Client: What is the starting design, and how does it sit on its target?

The target is a rhodanese-like domain-containing protein from Winogradskyella, possibly just one domain of it: MGLLDILFGKKTNSIETYLDNDAIVLDVRTQKEFDAFHFENVVHIPISELKSRVNEVKQRNKPVIAHCKSGVRSARAVSILKANGIDAINGGGLPAMQNVLQ

The starting design is a 93-residue minibinder: DAADYDAADDADIDVDDDDYMTPEAAPYMNPSQFQSFLQENRRYRRAFYRSRRQGNRRRAQKLRRQLQRNEEAIRAFRRLQRQRQRQRQRQQQ

The predicted pose of the binder on its target:
């Protein structure tokens, strides 16, 4: 197990742990993708708008699970959120989120 | 035919969606997500060459910039993987 795994711990950074702590789910896919399908009770801010709209997320004062189609855009989202002091993890793509949100 | 599949494969790419990776995001991808990203990056590369063939200079220029950013992120991710592998080997010796 590497140093980053020790610091973050798989158990402390799991999607289920964040959901148990009232995390918001942030969908960073395009509006077109969101309109075609999206999970209920999620916040939607396309990745292209996230930097300029990050205060909308910050003012919720909750942990964040970012997701997208495949986990790539949500990795960018996590880096933006963490740079702004927001506790966030990469929830991955639609299959990973489907498994935990059902 | 394959050309038709390639055209359909990149028809949904909107270059204004900011769909690229950055080196700062590399720590937040796992290996499976990185492989998915590599497949998506190939789609962007095909879209770039198609745009050039079609004379769509604006689209081609935007795709070139996204591809350059993606290549930086790919190098960053691979560097992180090599660093983690070397540290694990030293700790196990």
């Amino acid at each position: 197990m590497g140093l980053l795994d020790i610091l973050f711990g798989k158990k402390t950074n799991s999607i289920e742990t964040y959901l148990d702590n009232d995390a918001i789910v942030l969908d960073v896919r395009t509006q077109k993708e969101f309109d075609a399908f999206h999970f209920e009770n999620v916040v939607h801010i396309p990745i292209s708008e996230l930097k300029s709209r990050v205060n909308e997320v910050k003012q919720r004062n909750k942990p964040v699970i970012a997701h997208c189609k495949s986990g790539v855009r949500s990795a960018r989202a996590v880096s933006i959120l963490k740079a702004n002091g927001i506790d966030a993890i990469n929830g991955g793509g639609l299959p990973a989120m489907q498994n935990v949100l059902q | 035919d394959a050309a038709d599949y390639d055209a359909a494969d990149d028809a949904d790419i909107d270059v204004d969606d900011d769909d690229y990776m950055t080196p700062e995001a590399a720590p937040y991808m796992n290996p499976s997500q990185f492989q998915s990203f590599l497949q998506e990056n190939r789609r962007y590369r095909r879209a770039f060459y198609r745009s050039r063939r079609q004379g769509n200079r604006r689209r081609a220029q935007k795709l070139r910039r996204q591809l350059q950013r993606n290549e930086e992120a790919i190098r960053a991710f691979r560097r992180l993987q090599r660093q983690r592998q070397r540290q694990r080997q030293r700790q196990q010796q």

Consultant: The structures here are computed, so every effect on binding is a prediction, not a measurement. A long binder loop lies across the target helix that carries V72, R73, A75 and R76. In that loop, D17 rests on target T30, D18 meets S48 and R76, D19 forms a salt bridge with R73, and Y20 lies against R76. Binder M21 covers V72 and A75, A25 sits on A75 and R76, and Y28 spans A75, V78, S79 and K82. From the binder's second helix, Q33 reaches target G71 and N90, and F37 touches V72. Each round is compared with the reference, the best design so far.

Client: What does Y20F do?

Consultant: The modelled interface deteriorates. Binder Y20 both lies against target R76 and makes a backbone hydrogen bond with it. Phenylalanine keeps the ring contact but loses the bond, which suggests that tyrosine's hydroxyl helps hold this arrangement.

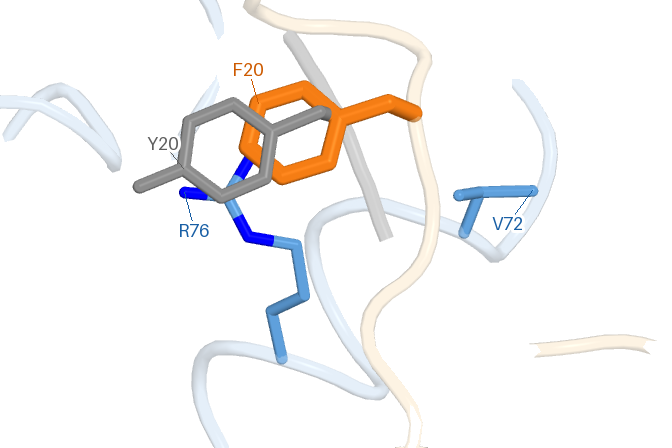
Y20F beside target V72 and R76, with the old side chain gray, the new one orange and target residues blue. Throughout, dashed lines are the polar contacts of just the one model drawn; the discussion ignores those that don't recur across predictions.

Client: And M21Q?

Consultant: The modelled interface deteriorates sharply. Methionine covers the nonpolar target residues V72 and A75, whereas the glutamine variant has no reliable placement. A polar amide probably suits that greasy patch poorly.

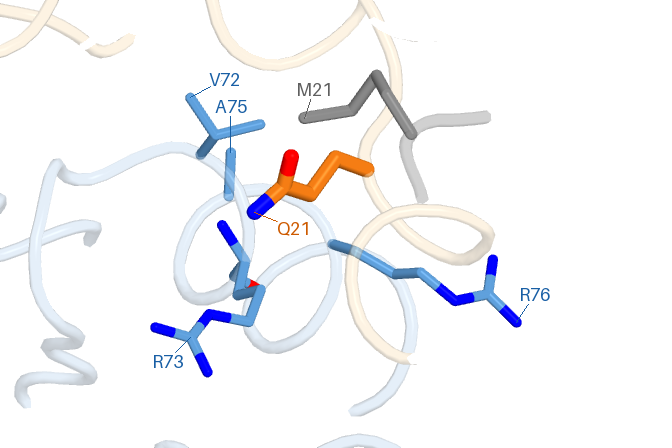
M21Q with target V72, R73, A75 and R76.

Client: How does R84L fare?

Consultant: The modelled interface is essentially unchanged. Arginine, in the binder's third helix, has no lasting target contact. Leucine meets L3, L4 and L7 near the target's N-terminus, and binder P27, M29 and P31 also engage L3. These added contacts bring no predicted advantage, so the starting design remains the reference.

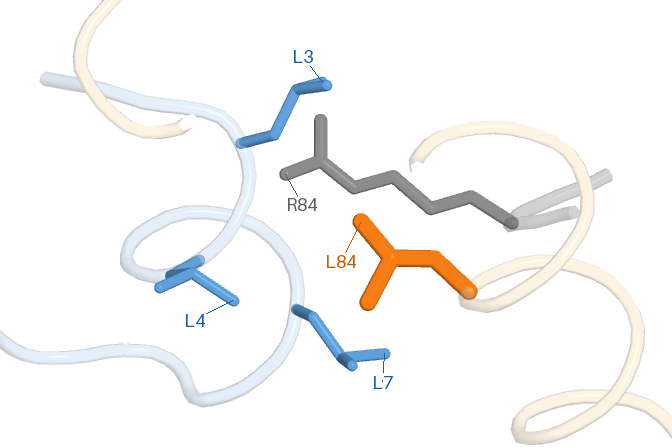
R84L with target L3, L4 and L7.

Client: What about A25M?

Consultant: It makes the modelled interface deteriorate badly. Alanine fits against target A75 and R76, but with methionine the binder finds no convincing position. The loop may lie too close to the helix for a long side chain.

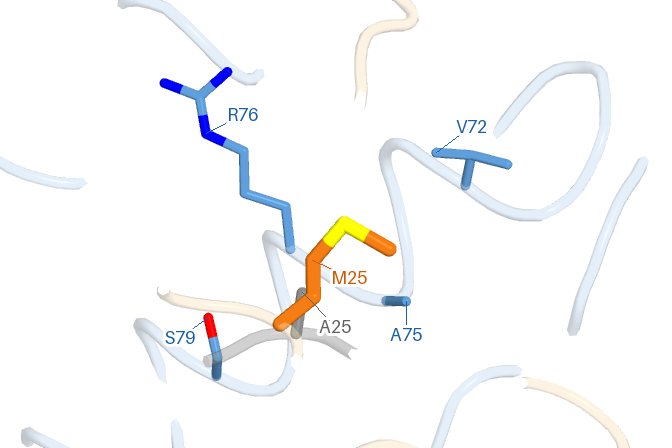
A25M with target V72, A75, R76 and S79.

Client: What happens with D18E?

Consultant: The modelled interface improves, and this becomes the reference. Glutamate keeps aspartate's contact with target S48 and its backbone hydrogen bond with R76, and adds a salt bridge to R76. The extra methylene plausibly brings the charge within reach. Binder E24 also gains a backbone hydrogen bond with target S79. The gain comes despite binder D17 nearing the like-charged target E33, Y20 losing its backbone bond with R76, and binder Q33 losing its bond to N90.

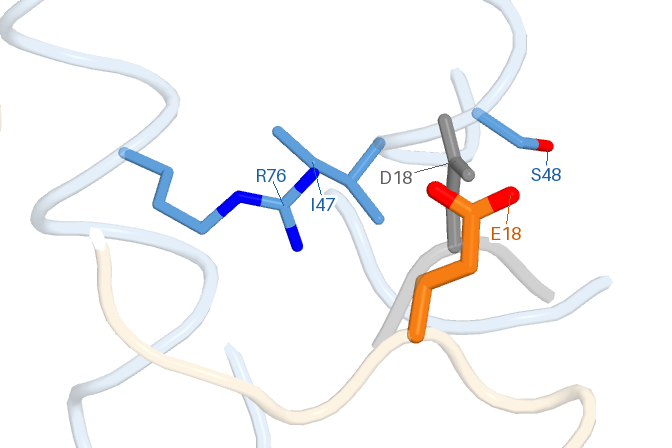
D18E with target I47, S48 and R76.

Client: What does A25S do on that background?

Consultant: Here the modelled interface improves, so A25S joins D18E in the reference. Serine sits on target A75 and R76 as alanine does. Binder M29 gains contact with A75, while M21 eases off V72 and E24 loses its bond with S79. Serine seems small enough to fit, though the contacts don't show why it is preferred.

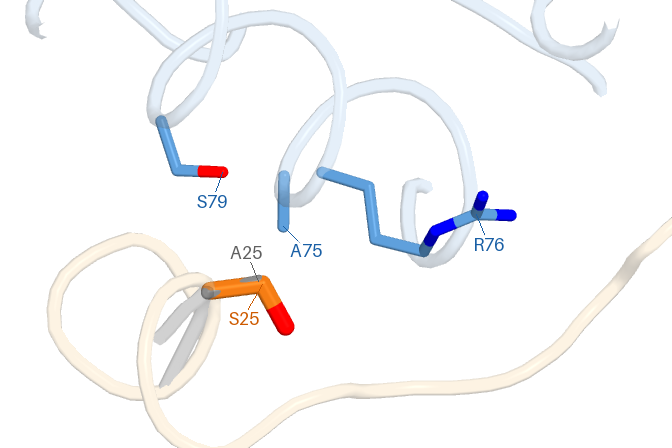
A25S with target A75, R76 and S79.

Client: And Y20A?

Consultant: The modelled interface deteriorates severely. In this reference, tyrosine lies against target R76 and hydrogen-bonds to it. Alanine removes both ring and hydroxyl, and the binder's placement becomes uncertain, so this tyrosine looks like an anchor.

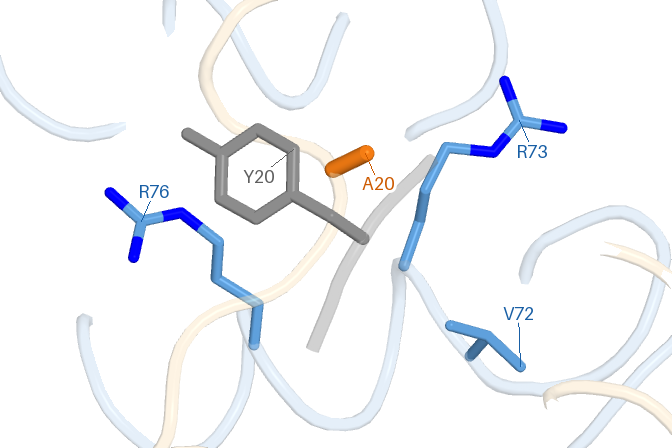
Y20A with target V72, R73 and R76.

Client: How about Y20W?

Consultant: There is a steep deterioration in the modelled interface. Tryptophan still contacts target R76 but lacks the hydrogen bond, and binder D19 slips from R73 toward V72. Taken with phenylalanine and alanine, this suggests that the position needs tyrosine's particular size and hydroxyl.

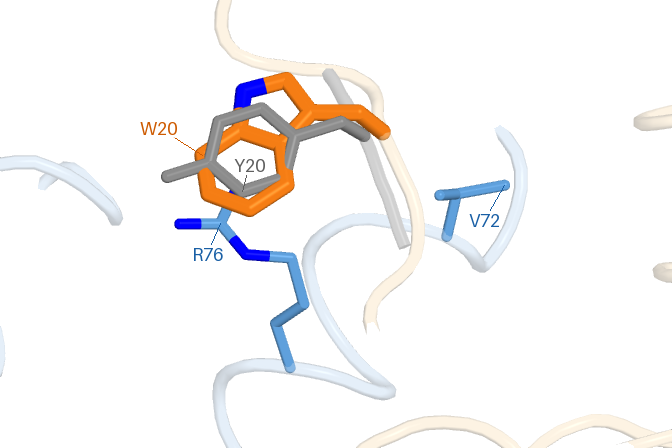
Y20W with target V72 and R76.

Client: What comes of S25D?

Consultant: The modelled interface deteriorates greatly. Aspartate still touches target A75 and R76, but gains no salt bridge. Binder E18 loses contact with S48, T22 comes off R76, and R43 nears the similarly charged target K69. A carboxylate in this tight spot may disturb the surrounding loop.

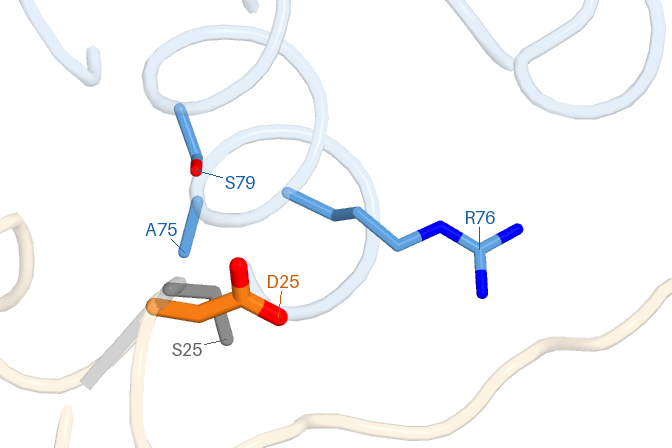
S25D with target A75, R76 and S79.

Client: What is the result of E24T?

Consultant: The modelled interface deteriorates markedly. Binder E24 only grazes target S79, yet threonine leaves no dependable binding position. The contacts don't explain this; a branched side chain might alter the loop's shape.

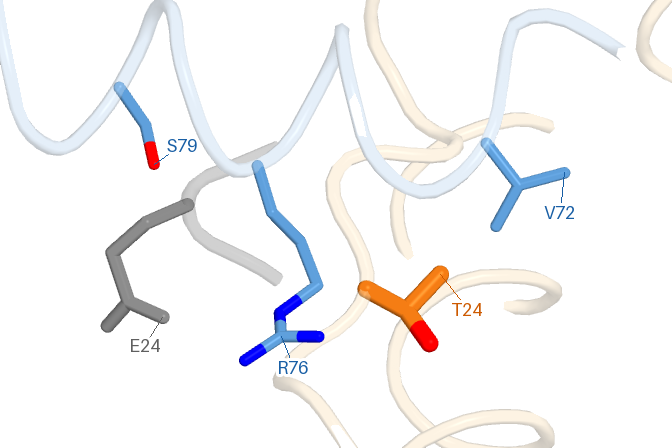
E24T laid onto the earlier design's pose, with target V72, R76 and S79.

Client: And S25L?

Consultant: With leucine, the modelled interface deteriorates heavily. Serine's fit against target A75 and R76 gives way to an unresolved placement. As with methionine, bulk is the likely problem.

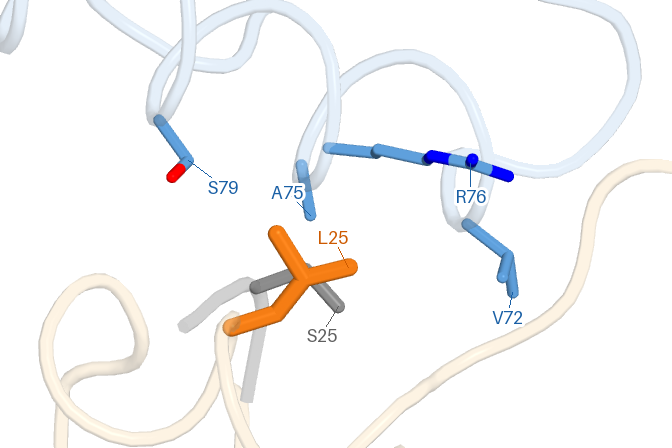
S25L with target V72, A75, R76 and S79.

Client: What does F37W change?

Consultant: The modelled interface deteriorates by a wide margin. Both rings rest on target V72, but with tryptophan, binder D17 loses contact with T30 and D19 no longer lies against R73. The larger ring may shift how the binder's helix and loop sit together.

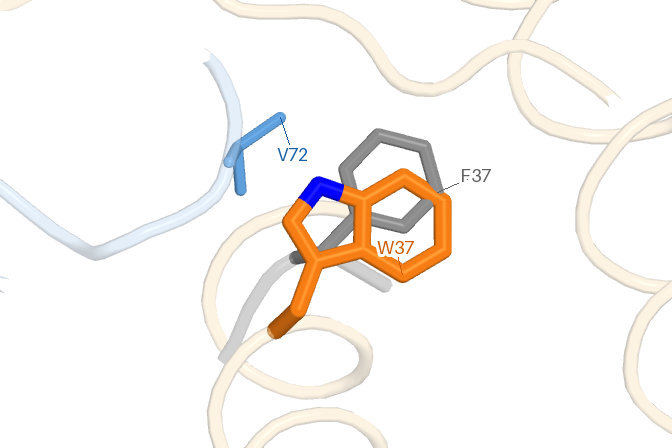
F37W with target V72.

Client: How does Q66R turn out?

Consultant: The modelled interface improves, and Q66R is carried forward with D18E and A25S. Neither glutamine nor arginine at this position in the binder's third helix steadily touches the target. Binder D17 leaves target T30 and is no longer close to the negative E33. Relief of that repulsion could help, but any effect is indirect and the cause is unclear.

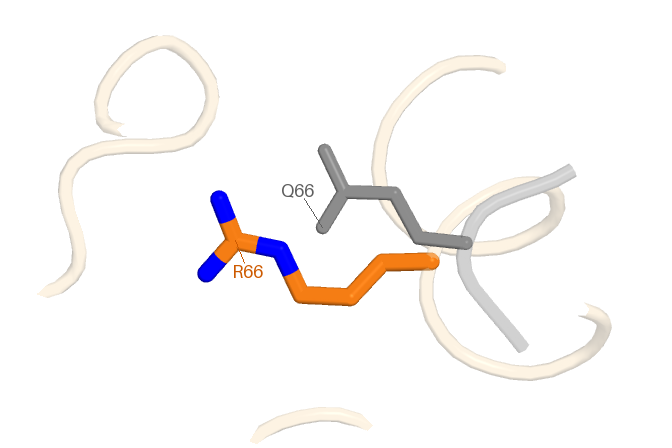
Q66R, with no target residue close enough to be drawn.

Client: What about D19W?

Consultant: This round sees the modelled interface deteriorate. Tryptophan lies on target I47 and R73 but gives up aspartate's salt bridge to R73. Neighbouring binder E18 also loses its hold on S48 and R76. New hydrogen bonds, from binder D17 to S48 and from Y20 to R76, and contact between M21 and V72 apparently cannot make up for the lost charge pairs.

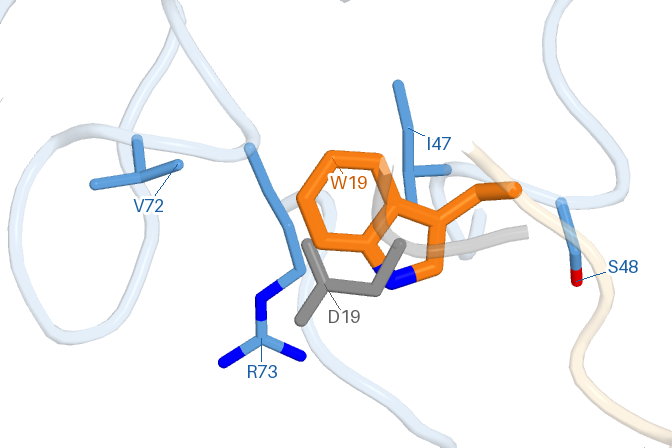
D19W, with the old binder laid onto the new pose, beside target I47, S48, V72 and R73.

Client: And S25W?

Consultant: The modelled interface deteriorates drastically. Where serine nestles against target A75 and R76, tryptophan leaves the binder without a credible position. That again points to very little room here.

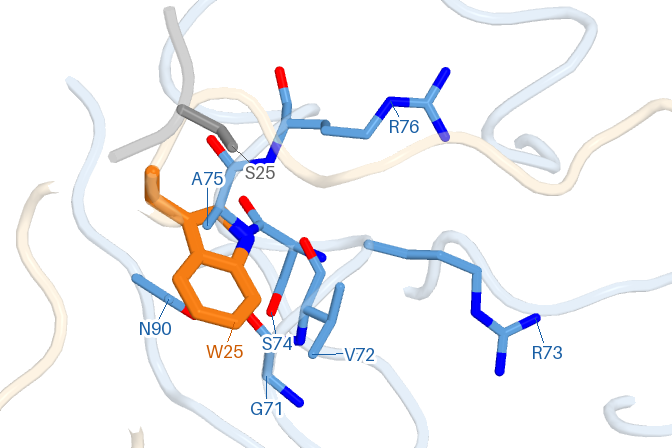
S25W laid onto the earlier design's pose, with target residues G71 to R76 and N90.

Client: What follows from M21F?

Consultant: A large deterioration of the modelled interface. Methionine now only brushes target V72 and R76, and phenylalanine just skims V72, yet the whole binder shifts. Its E18 loses S48 and the backbone bond with R76 while pairing with target K51, and Y20 meets R73 as D19 loses its snug contact there. Since glutamine also fares poorly, the loop may need a side chain that is both flexible and nonpolar.

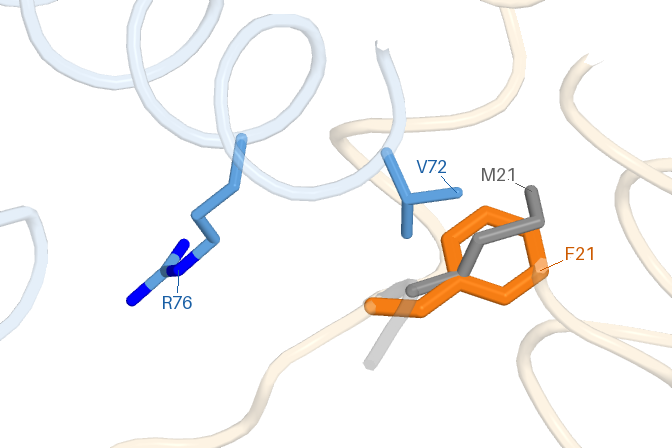
M21F with target V72 and R76.

Client: What does E18L do?

Consultant: The modelled interface deteriorates strongly. Glutamate touches target S48 and holds R76 through a salt bridge and a backbone hydrogen bond; leucine keeps no stable contact. Binder D19, T22 and M29 also slip from R73, R76 and V72 respectively, although Q33 gains contact with G71. The acid seems to help seat the whole loop.

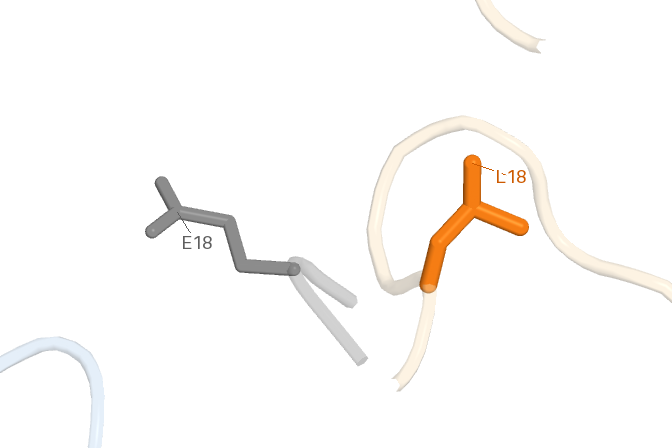
E18L, with the old binder laid onto the new pose and no target residue close enough to be drawn.

Client: And T22D?

Consultant: The modelled interface deteriorates substantially. Threonine rests against target R76, and aspartate replaces that contact with a salt bridge. Binder M21 gains contact with V72 and A75, while M29 loses V72. The contacts don't fully explain the loss, but with E18 already paired to R76, another acid may be worth less than threonine's fit.

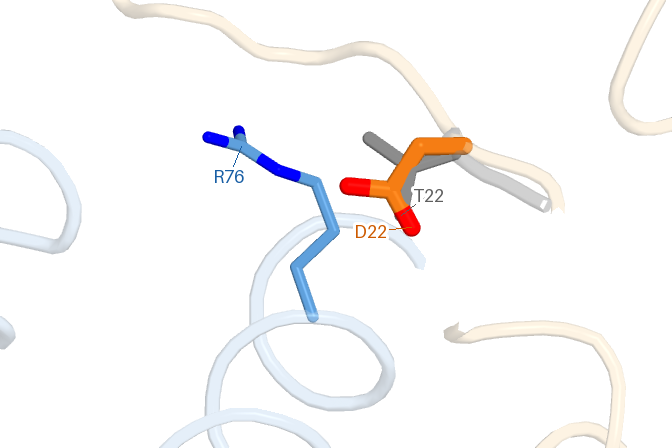
T22D with target R76.

Client: Which design comes out best overall?

Consultant: It is D18E/A25S/Q66R, whose modelled interface improves greatly on the start and is predicted with confidence.

Its sequence is: DAADYDAADDADIDVDDEDYMTPESAPYMNPSQFQSFLQENRRYRRAFYRSRRQGNRRRAQKLRRRLQRNEEAIRAFRRLQRQRQRQRQRQQQ

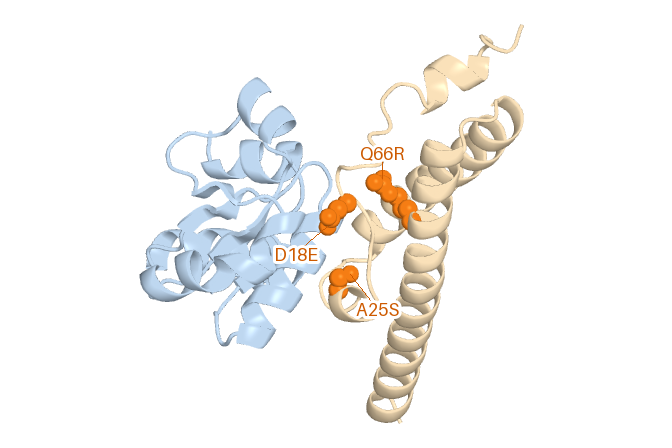
The whole final complex, with the target pale blue, the binder pale orange and the side chains of D18E/A25S/Q66R as orange spheres.

Client: So what does this target want from a binder?

Consultant: The predictions favor a loop fitted closely around target R76, with glutamate at binder position 18 for a salt bridge, tyrosine at 20 for ring contact and a hydrogen bond, and threonine at 22 alongside. Aspartate at 19 pairs with target R73. Position 25, against A75 and R76, needs a small, uncharged side chain, with serine preferred to alanine.

Binder Y28, M29 and F37 cover the largely nonpolar surface around target V72, A75 and V78, although Y28 and M29 are untested by mutation. The predictions also favor keeping binder M21 and E24 despite their light contacts, and arginine at 66 away from the interface.

They argue against bulk or negative charge at 25, larger rings at 20 or 37, another acid at 22, and trading the acids at 18 and 19 for hydrophobic residues. Extra contact alone, such as that with the target's N-terminal leucines, does not ensure better predicted binding.